# Editing a minibinder against a MarR family regulator

The target is a MarR family winged helix-turn-helix transcriptional regulator from Amycolatopsis, possibly a single domain of it: MREPESAEPDYWTFVDHAVRSVSETLPEVDPDAMRLVMTLHRATDLLSYDLHARLGEIKLNESAQLSSTGLRLLLVLSASGPLELRRVAALSGMSRAAVSAAIENLASNGLVGKEPSREDRRTVLLRLTPEGQKTFARCFASYNAGEQHWAATLTADERSQLIGLLTKLMQTKDVQRRA

The starting design is a minibinder of 71 residues: SSYSSFNMSPEERKKFYDFLEKELEELQKRYDDYKKEIEDHGLYGDPNLQALLSNLETRMFLVRFVMAQLQ

The predicted pose of the binder on its target:
Amino acid sequence: MREPESAEPDYWTFVDHAVRSVSETLPEVDPDAMRLVMTLHRATDLLSYDLHARLGEIKLNESAQLSSTGLRLLLVLSASGPLELRRVAALSGMSRAAVSAAIENLASNGLVGKEPSREDRRTVLLRLTPEGQKTFARCFASYNAGEQHWAATLTADERSQLIGLLTKLMQTKDVQRRA
Amino acid sequence: SSYSSFNMSPEERKKFYDFLEKELEELQKRYDDYKKEIEDHGLYGDPNLQALLSNLETRMFLVRFVMAQLQ
């Protein structure tokens, strides 16, 4: 059966046109590589935006909401804390200044506490407070419900295949952080 | 690029342009929402948020590029 030409335009209409137009202008462009990268970016954009929107629906208290960055820092501290700021920056991939600003925000909301290190009292360790732990658990459950919604579009076998392909893609580029 | 315009009927071109306008509006909204989050929380040094903004800027540029060809 032939596909109707009168189909409504969609994202793939845009991708096809963009790839064709760039390839005609710049003949050294690999159109299949461009299509692949555009597809990954689209998927990431839609997924990230939806998960951000779900976090925005969660109130920390009467006047505050958790950012996606905040949730990531709560995750790092839940999994690996207590930690000094330098370690949080290394694990999150953020600058120390950005981590410090985000931590001050979390601390001002009662979610993160500071304590001196027992090994070196001049070193400050960051830790989740009891309220921080409760907030993390609640927010992550909501975030994971969003992840489940997106994953449900794929069968279990399709999820495994996609993970394998993405893993392979990342391994061809040795993107290691410097020690 | 003129080849693409020649292959579409005026009605198909209008539908495609309208789709692209909607896409651009959605991209702009996501961009503005991330910028507001960065500003509200002081998250200027978060490389994940900066990468999301950069990717949206590139996509908005490409949408505008295609829209210009449909002019």

The binder's two helices lie across a largely helical site. It includes a nonpolar patch around target Phe14, a charged and aromatic stretch from target His41 to His52, and a polar region around target Ser67, Thr69 and Arg72. All structures here are predicted, and every verdict on binding is computed from them rather than measured.

Each design is made from the best one so far, called the parent, and compared with it. Residues belong to the binder unless identified as the target's.

## 1. K29M

Lys29 only grazes target Tyr49, so what does K29M do? The design ranks about the same, and the parent stays. Methionine settles against the tyrosine ring, but this contact appears to add little.

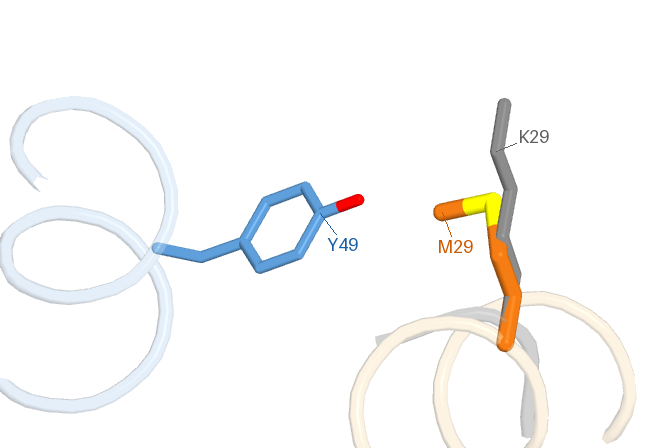
K29M beside target Tyr49, with the old side chain gray, the new one orange and the target blue. Here and below, any dashes link polar atoms that lie close in one sampled model; the text counts only contacts that most of the models share.

## 2. E23D, E37D and L52F

Glu23 forms a salt bridge with target Arg42, Glu37 hydrogen-bonds to target His52 and the backbone of target Ser68, and Leu52 rests on target Ser48. How do E23D, E37D and L52F fare together?

They are predicted to be harmful and are dropped. Asp23 and Phe52 keep the old partners, but Asp37 only leans on target His52. The shorter acid may not reach its hydrogen-bond partners, though any of the edits could contribute.

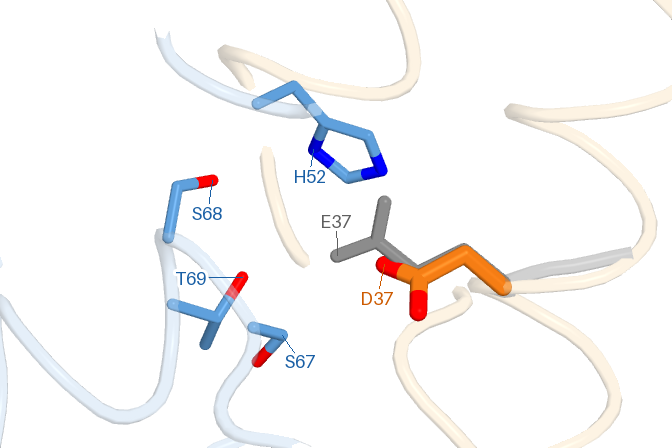
E37D with target His52, Ser67, Ser68 and Thr69.

## 3. F6R, H41F and F65W

Phe6 has no steady partner, the binder's His41 lies against target Ser67, and Phe65 meets target Ser21. What follows from F6R, H41F and F65W?

The design ranks better and becomes the parent. Arg6 pairs with target Glu24, Phe41 adds contact with target Asn105, and Trp65 extends to target Val22. Both the salt bridge and the broader packing may help, but their shares cannot be separated.

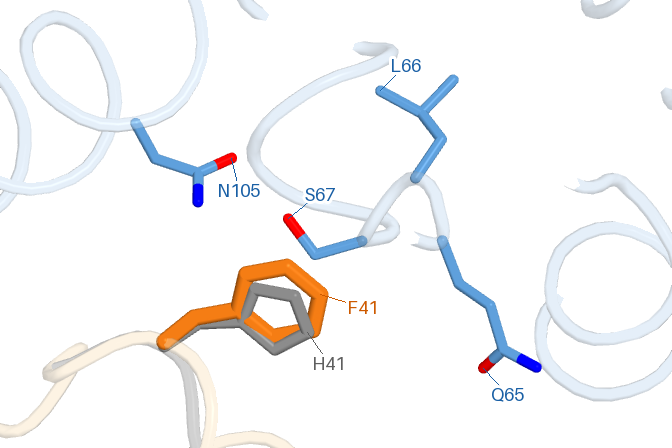
H41F with target Gln65, Leu66, Ser67 and Asn105.

## 4. K15N and L62F

Lys15 pairs with target Glu8 and touches target Pro9, while Leu62 sits on target Phe14. Do K15N and L62F shift the balance?

They are predicted to be harmless, but are not kept. Asn15 loses the salt bridge, Phe62 also reaches target Met34, and elsewhere Arg59 pairs with target Asp45 while Glu37 lets go of target Ser68. Gains and losses may cancel.

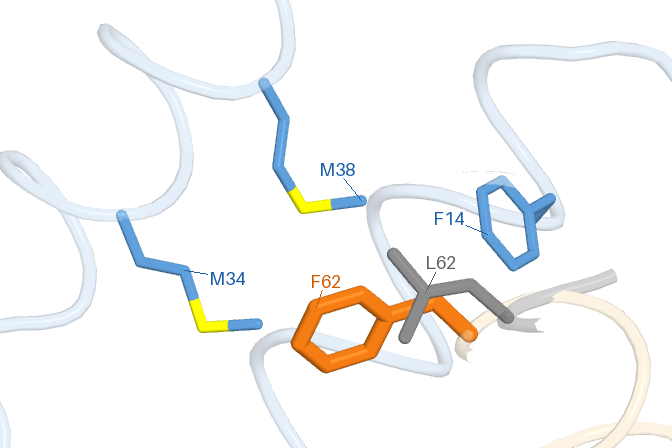
L62F with target Phe14, Met34 and Met38.

## 5. P47I

Pro47, in the second helix, rests against target Gly93 and Met94. What happens with P47I?

The ranking is essentially unchanged, and proline stays. Isoleucine only brushes target Gly93, which suggests that close packing here is not crucial.

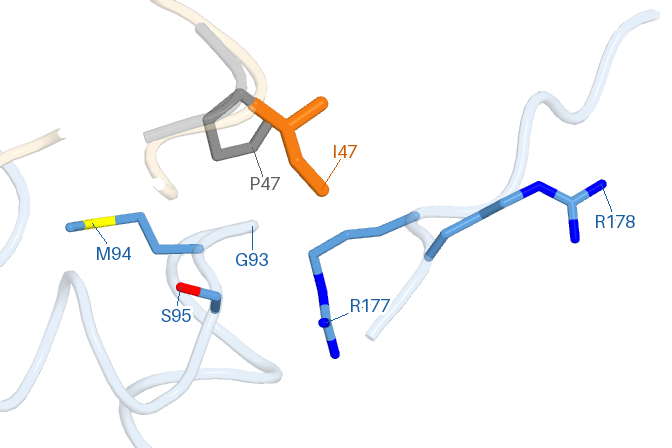
P47I with target Gly93, Met94 and Ser95.

## 6. L20M, E23W and E37Y

Leu20 touches target Phe14, Glu23 pairs with target Arg42, and Glu37 hydrogen-bonds to target His52 and Ser68. How does the complex respond to L20M, E23W and E37Y?

This is a far poorer predicted binder, and it is discarded. Met20 hardly reaches target Phe14. Trp23 lies against target Tyr11, Phe14 and Arg42 but cannot form the salt bridge, and Tyr37 bonds instead to target Ser67 and the backbone of target Thr69. The new aromatic contacts apparently cannot make up for what is lost.

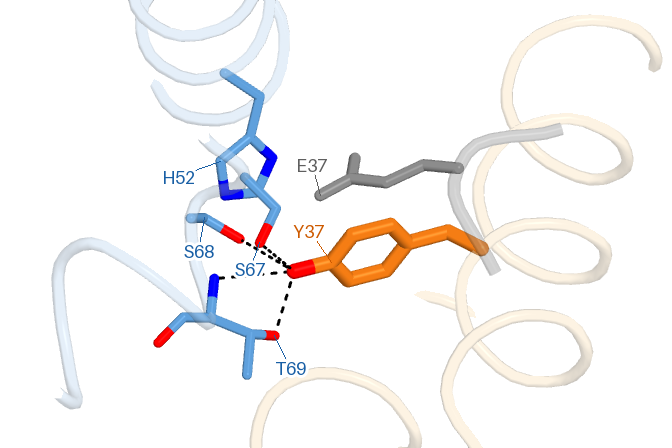
E37Y with target His52, Ser67, Ser68 and Thr69.

## 7. R6L, F41D and L49I

Arg6 pairs with target Glu24, Phe41 covers target Ser67 and Asn105, and Leu49 skims target His52, Ser68 and Thr69. Where do R6L, F41D and L49I lead?

They are predicted to diminish binding, so the parent stands. Leu6 and Ile49 have no lasting contacts, and Asp41 makes only faint ones. Losing the salt bridge and the ring's packing together is a plausible cause.

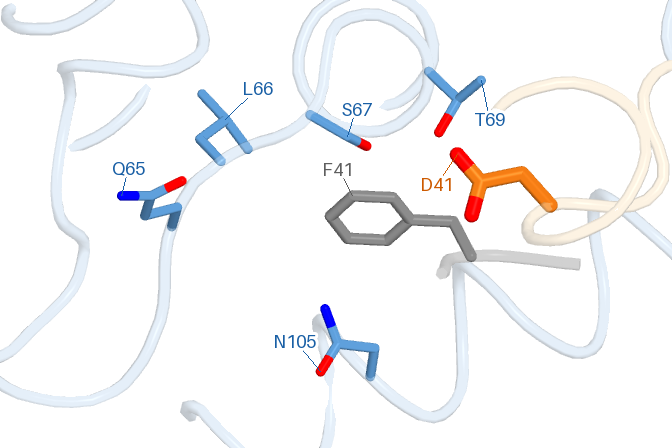
F41D with target Gln65, Leu66, Ser67, Thr69 and Asn105.

## 8. S4W and F41W

Ser4 grazes target Arg20, and Phe41 lies on target Ser67 and Asn105. What do the larger side chains of S4W and F41W bring?

The design ranks level with the parent, which is retained. Trp4 makes only glancing contacts, while Trp41 meets target Ser67 and Ala102. Position 41 seems to have room for a bigger ring, with no evident benefit in this pairing.

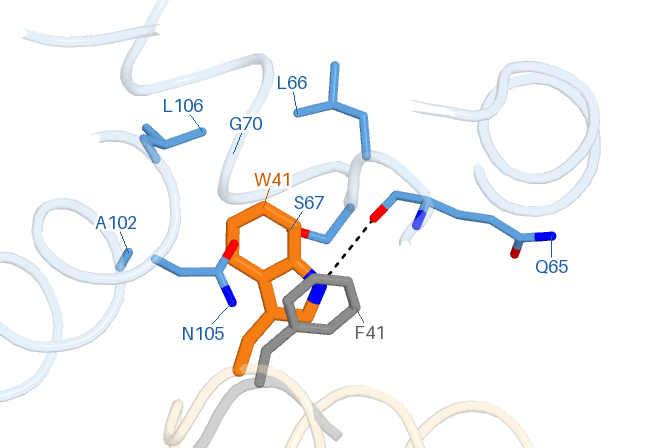
F41W with target Ser67, Ala102, Asn105 and their neighbors.

## 9. L56S and L62W

Leu56 lightly touches target Asp45, and Leu62 rests on target Phe14. What is the effect of L56S and L62W?

The pair is predicted to destabilize the complex and is set aside. Trp62 gains target Val22 and Met34, so added contact is no guarantee of improvement. Tryptophan may be too bulky where phenylalanine seems tolerated, or serine may weaken the binder's helix.

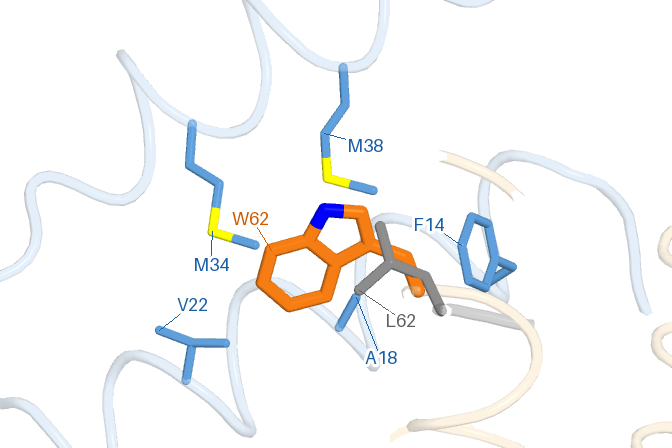
L62W with target Phe14, Ala18, Val22, Met34 and Met38.

## 10. Q69L

Gln69 hydrogen-bonds to target His17 and Ser21. How does Q69L compare?

It ranks worse, and glutamine stays. Leucine has no polar group for either bond and only skims target Ser21. Because the edit stands alone, it suggests that these bonds are useful.

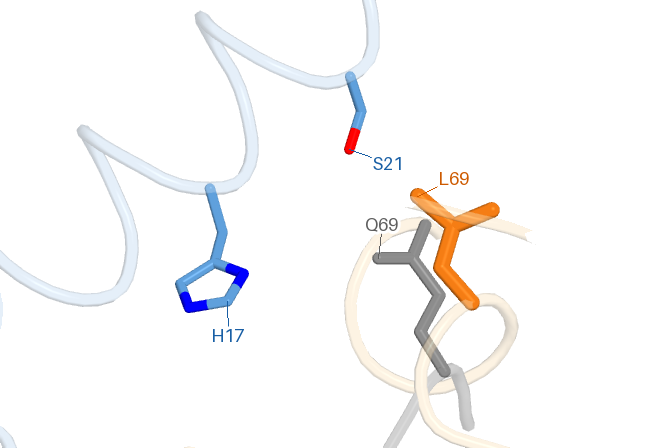
Q69L with target His17 and Ser21.

## 11. S1Y, Y3V and K15V

Ser1 has no steady contact, Tyr3 lies along target Ala7, Glu8, Pro9 and Thr13, and Lys15 pairs with target Glu8. What comes of S1Y, Y3V and K15V?

The result is a poorer predicted binder, and the edits are dropped. Val3 loses hold of the target, Val15 keeps only its contact with target Pro9, and Tyr1 offers little in return. The grip on the target's N-terminal loop probably loosens.

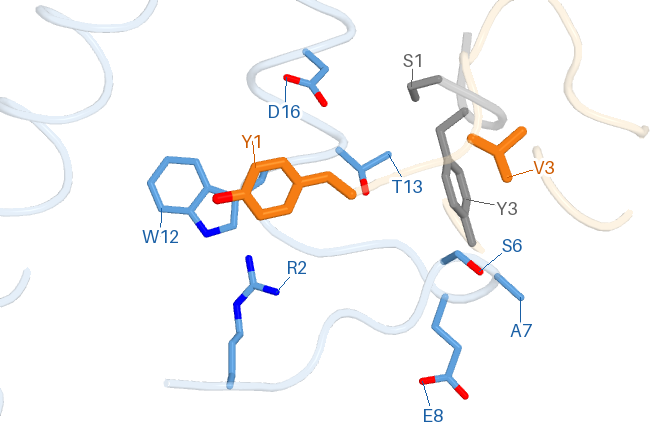
Y3V and S1Y with target Ser6, Ala7, Glu8, Thr13 and nearby residues.

## 12. L43D and N48F

Leu43 rests on target Thr69, and Asn48 on target Arg72. What changes with L43D and N48F?

They are predicted to boost binding, and this design is the new parent. Asp43 hydrogen-bonds to target Ser67 and Thr69, Phe48 lies against target Arg72, and Phe41 trades target Asn105 for target Leu66. A carboxylate suits hydroxyl-bearing neighbors, and an aromatic ring suits arginine, so either edit could be responsible.

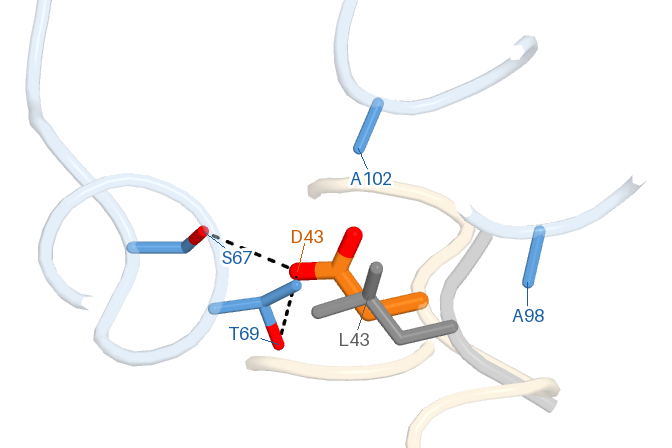
L43D with target Ser67, Thr69, Ala98 and Ala102.

## 13. E23D

Glu23 still pairs with target Arg42. What does E23D do on its own?

It is predicted to be harmful, so glutamate remains. Asp23 keeps the salt bridge, although the one between Arg6 and target Glu24 disappears. The shorter side chain may impose a poorer geometry, but the local contacts do not explain the result.

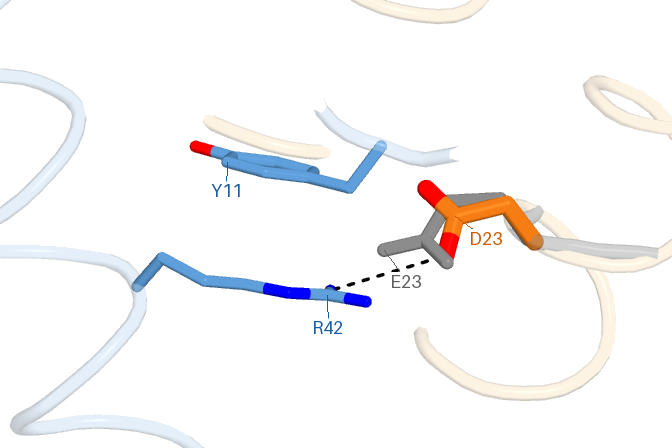
E23D with target Tyr11 and Arg42.

## 14. R59Q

Arg59 leans on the target's His41. How does R59Q fare?

The edit is predicted to stabilize the complex and joins the parent. Gln59 hydrogen-bonds to target Asp45, and Asn55 gains a bond to the backbone of target His41. A compact, neutral amide may fit better here while removing a positive charge near target Arg42.

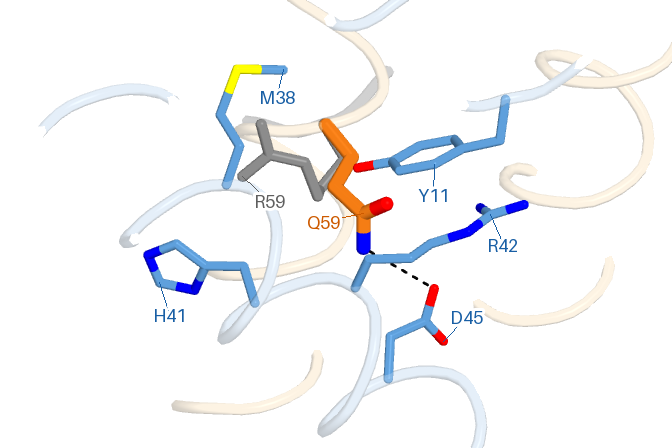
R59Q with target Tyr11, Met38, His41, Arg42 and Asp45.

## 15. L20F and E37R

Leu20 meets target Phe14, while Glu37 hydrogen-bonds to target His52 and Ser68. What do L20F and E37R produce?

The design ranks far worse and is discarded. Arg37 holds target His52 but loses target Ser67 and Ser68. Phe20 adds target His17, while Phe16 slips off target Phe14 and Gln69 loses its bond to target Ser21. Charge reversal at one position and crowding at the other are both plausible causes.

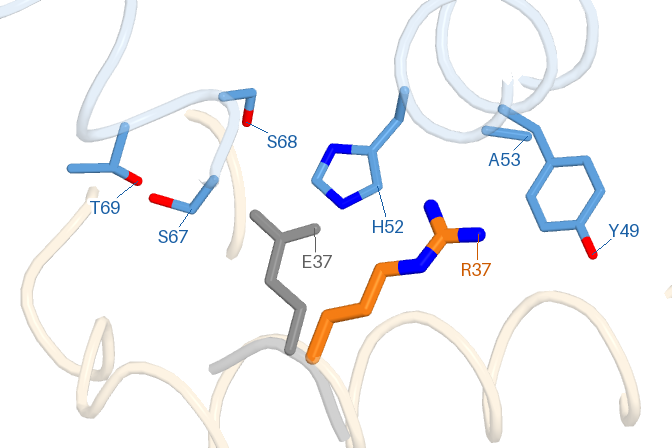
E37R with target Tyr49, His52, Ser67, Ser68 and Thr69.

## 16. S5N

Ser5 sits in a loop with no lasting target contact. Does S5N make a difference?

Predicted binding is about the same, and serine stays. Asparagine finds no steady partner either, which probably explains the result.

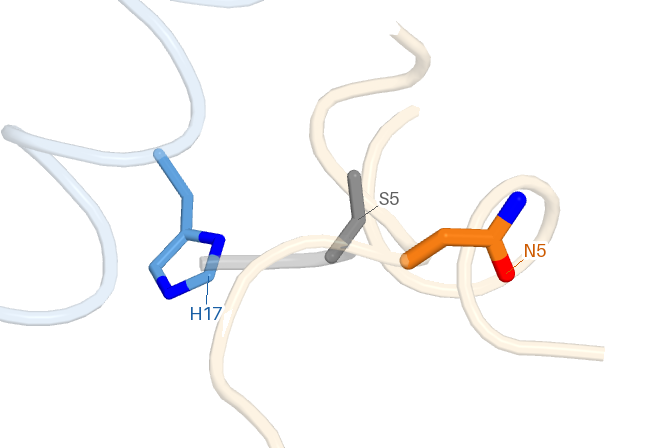
S5N with target His17.

## 17. L27R and N55E

Leu27 grazes target Arg42 and Asp45, and Asn55 bonds to the backbone of target His41. What happens when L27R and N55E add charges here?

They are predicted to diminish binding sharply, and neither is kept. Arg27 lands near target Arg42 and Glu55 near target Asp45, each facing a like charge. The hydrogen bonds from positions 55 and 59 also vanish. Repulsion and lost bonds probably act together.

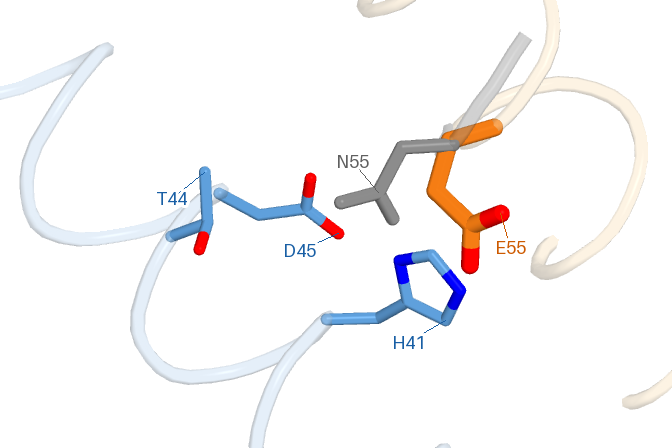
N55E with target His41, Thr44 and Asp45.

## 18. Y3F

Tyr3 hydrogen-bonds to the backbone of target Ala7 and rests on target Pro9 and Thr13. What follows when Y3F removes its hydroxyl?

The edit is predicted to be harmless, and the parent is unchanged. Phe3 is modelled against target Ser21 instead, so a new resting place may compensate for the old one.

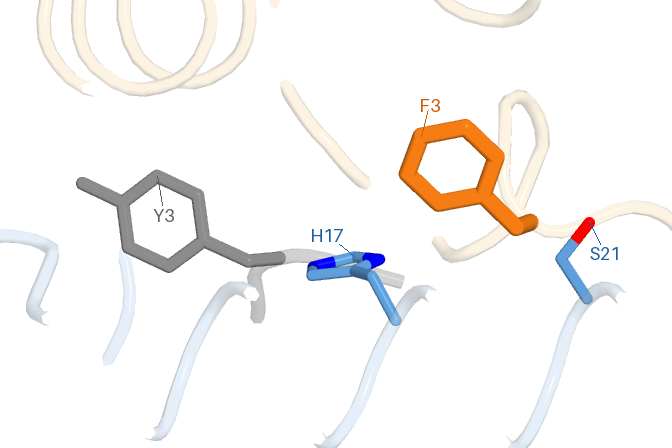
Y3F with target His17 and Ser21, the old binder overlaid on the new pose.

## What this target wants

Design 14 is the best overall and ranks far better than the start. It carries F6R, H41F, L43D, N48F, R59Q and F65W.

Its sequence is: SSYSSRNMSPEERKKFYDFLEKELEELQKRYDDYKKEIEDFGDYGDPFLQALLSNLETQMFLVRWVMAQLQ

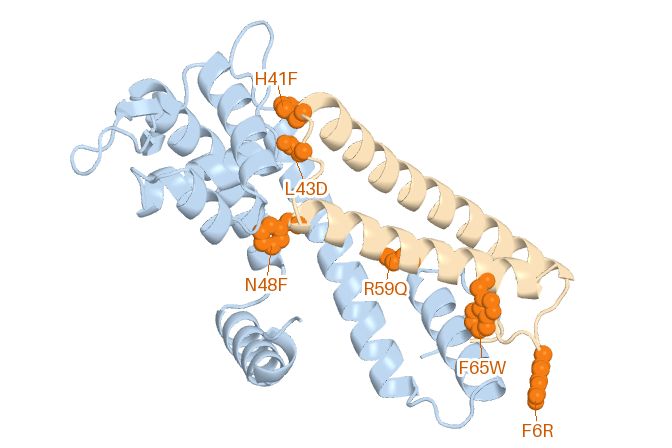
The final complex, with the target pale blue, the binder pale orange and the side chains that differ from the start as orange spheres.

The predictions favor a binder that covers target Phe14 with nonpolar side chains, here Phe16, Leu20, Leu62, Val63 and Val66. At the edge of that patch, Trp65 supplies a broad ring, and position 69 does better with a hydrogen-bonding glutamine than with leucine. Tyr3 and Lys15 hold the target's N-terminal loop.

Around target Arg42 and Asp45, side-chain length and charge both appear to matter. The predictions prefer glutamate to aspartate at 23 and glutamine to arginine at 59, each shown by a lone edit. Neutral Asn55 adds a backbone hydrogen bond, and farther along Arg30, Asp33 and Tyr34 surround target Tyr49.

Near target His52 and the stretch from target Ser67 to Arg72, the favored design has hydrogen-bonding acids at 37, 43 and 46 and aromatic rings at 41 and 48. Every design that replaces Glu37 ranks worse or far worse, though each also carries other edits.

The predictions argue against placing like charges beside target Arg42 and Asp45, giving up salt bridges or hydrogen bonds for bulk, and assuming that a larger side chain helps simply because it touches more.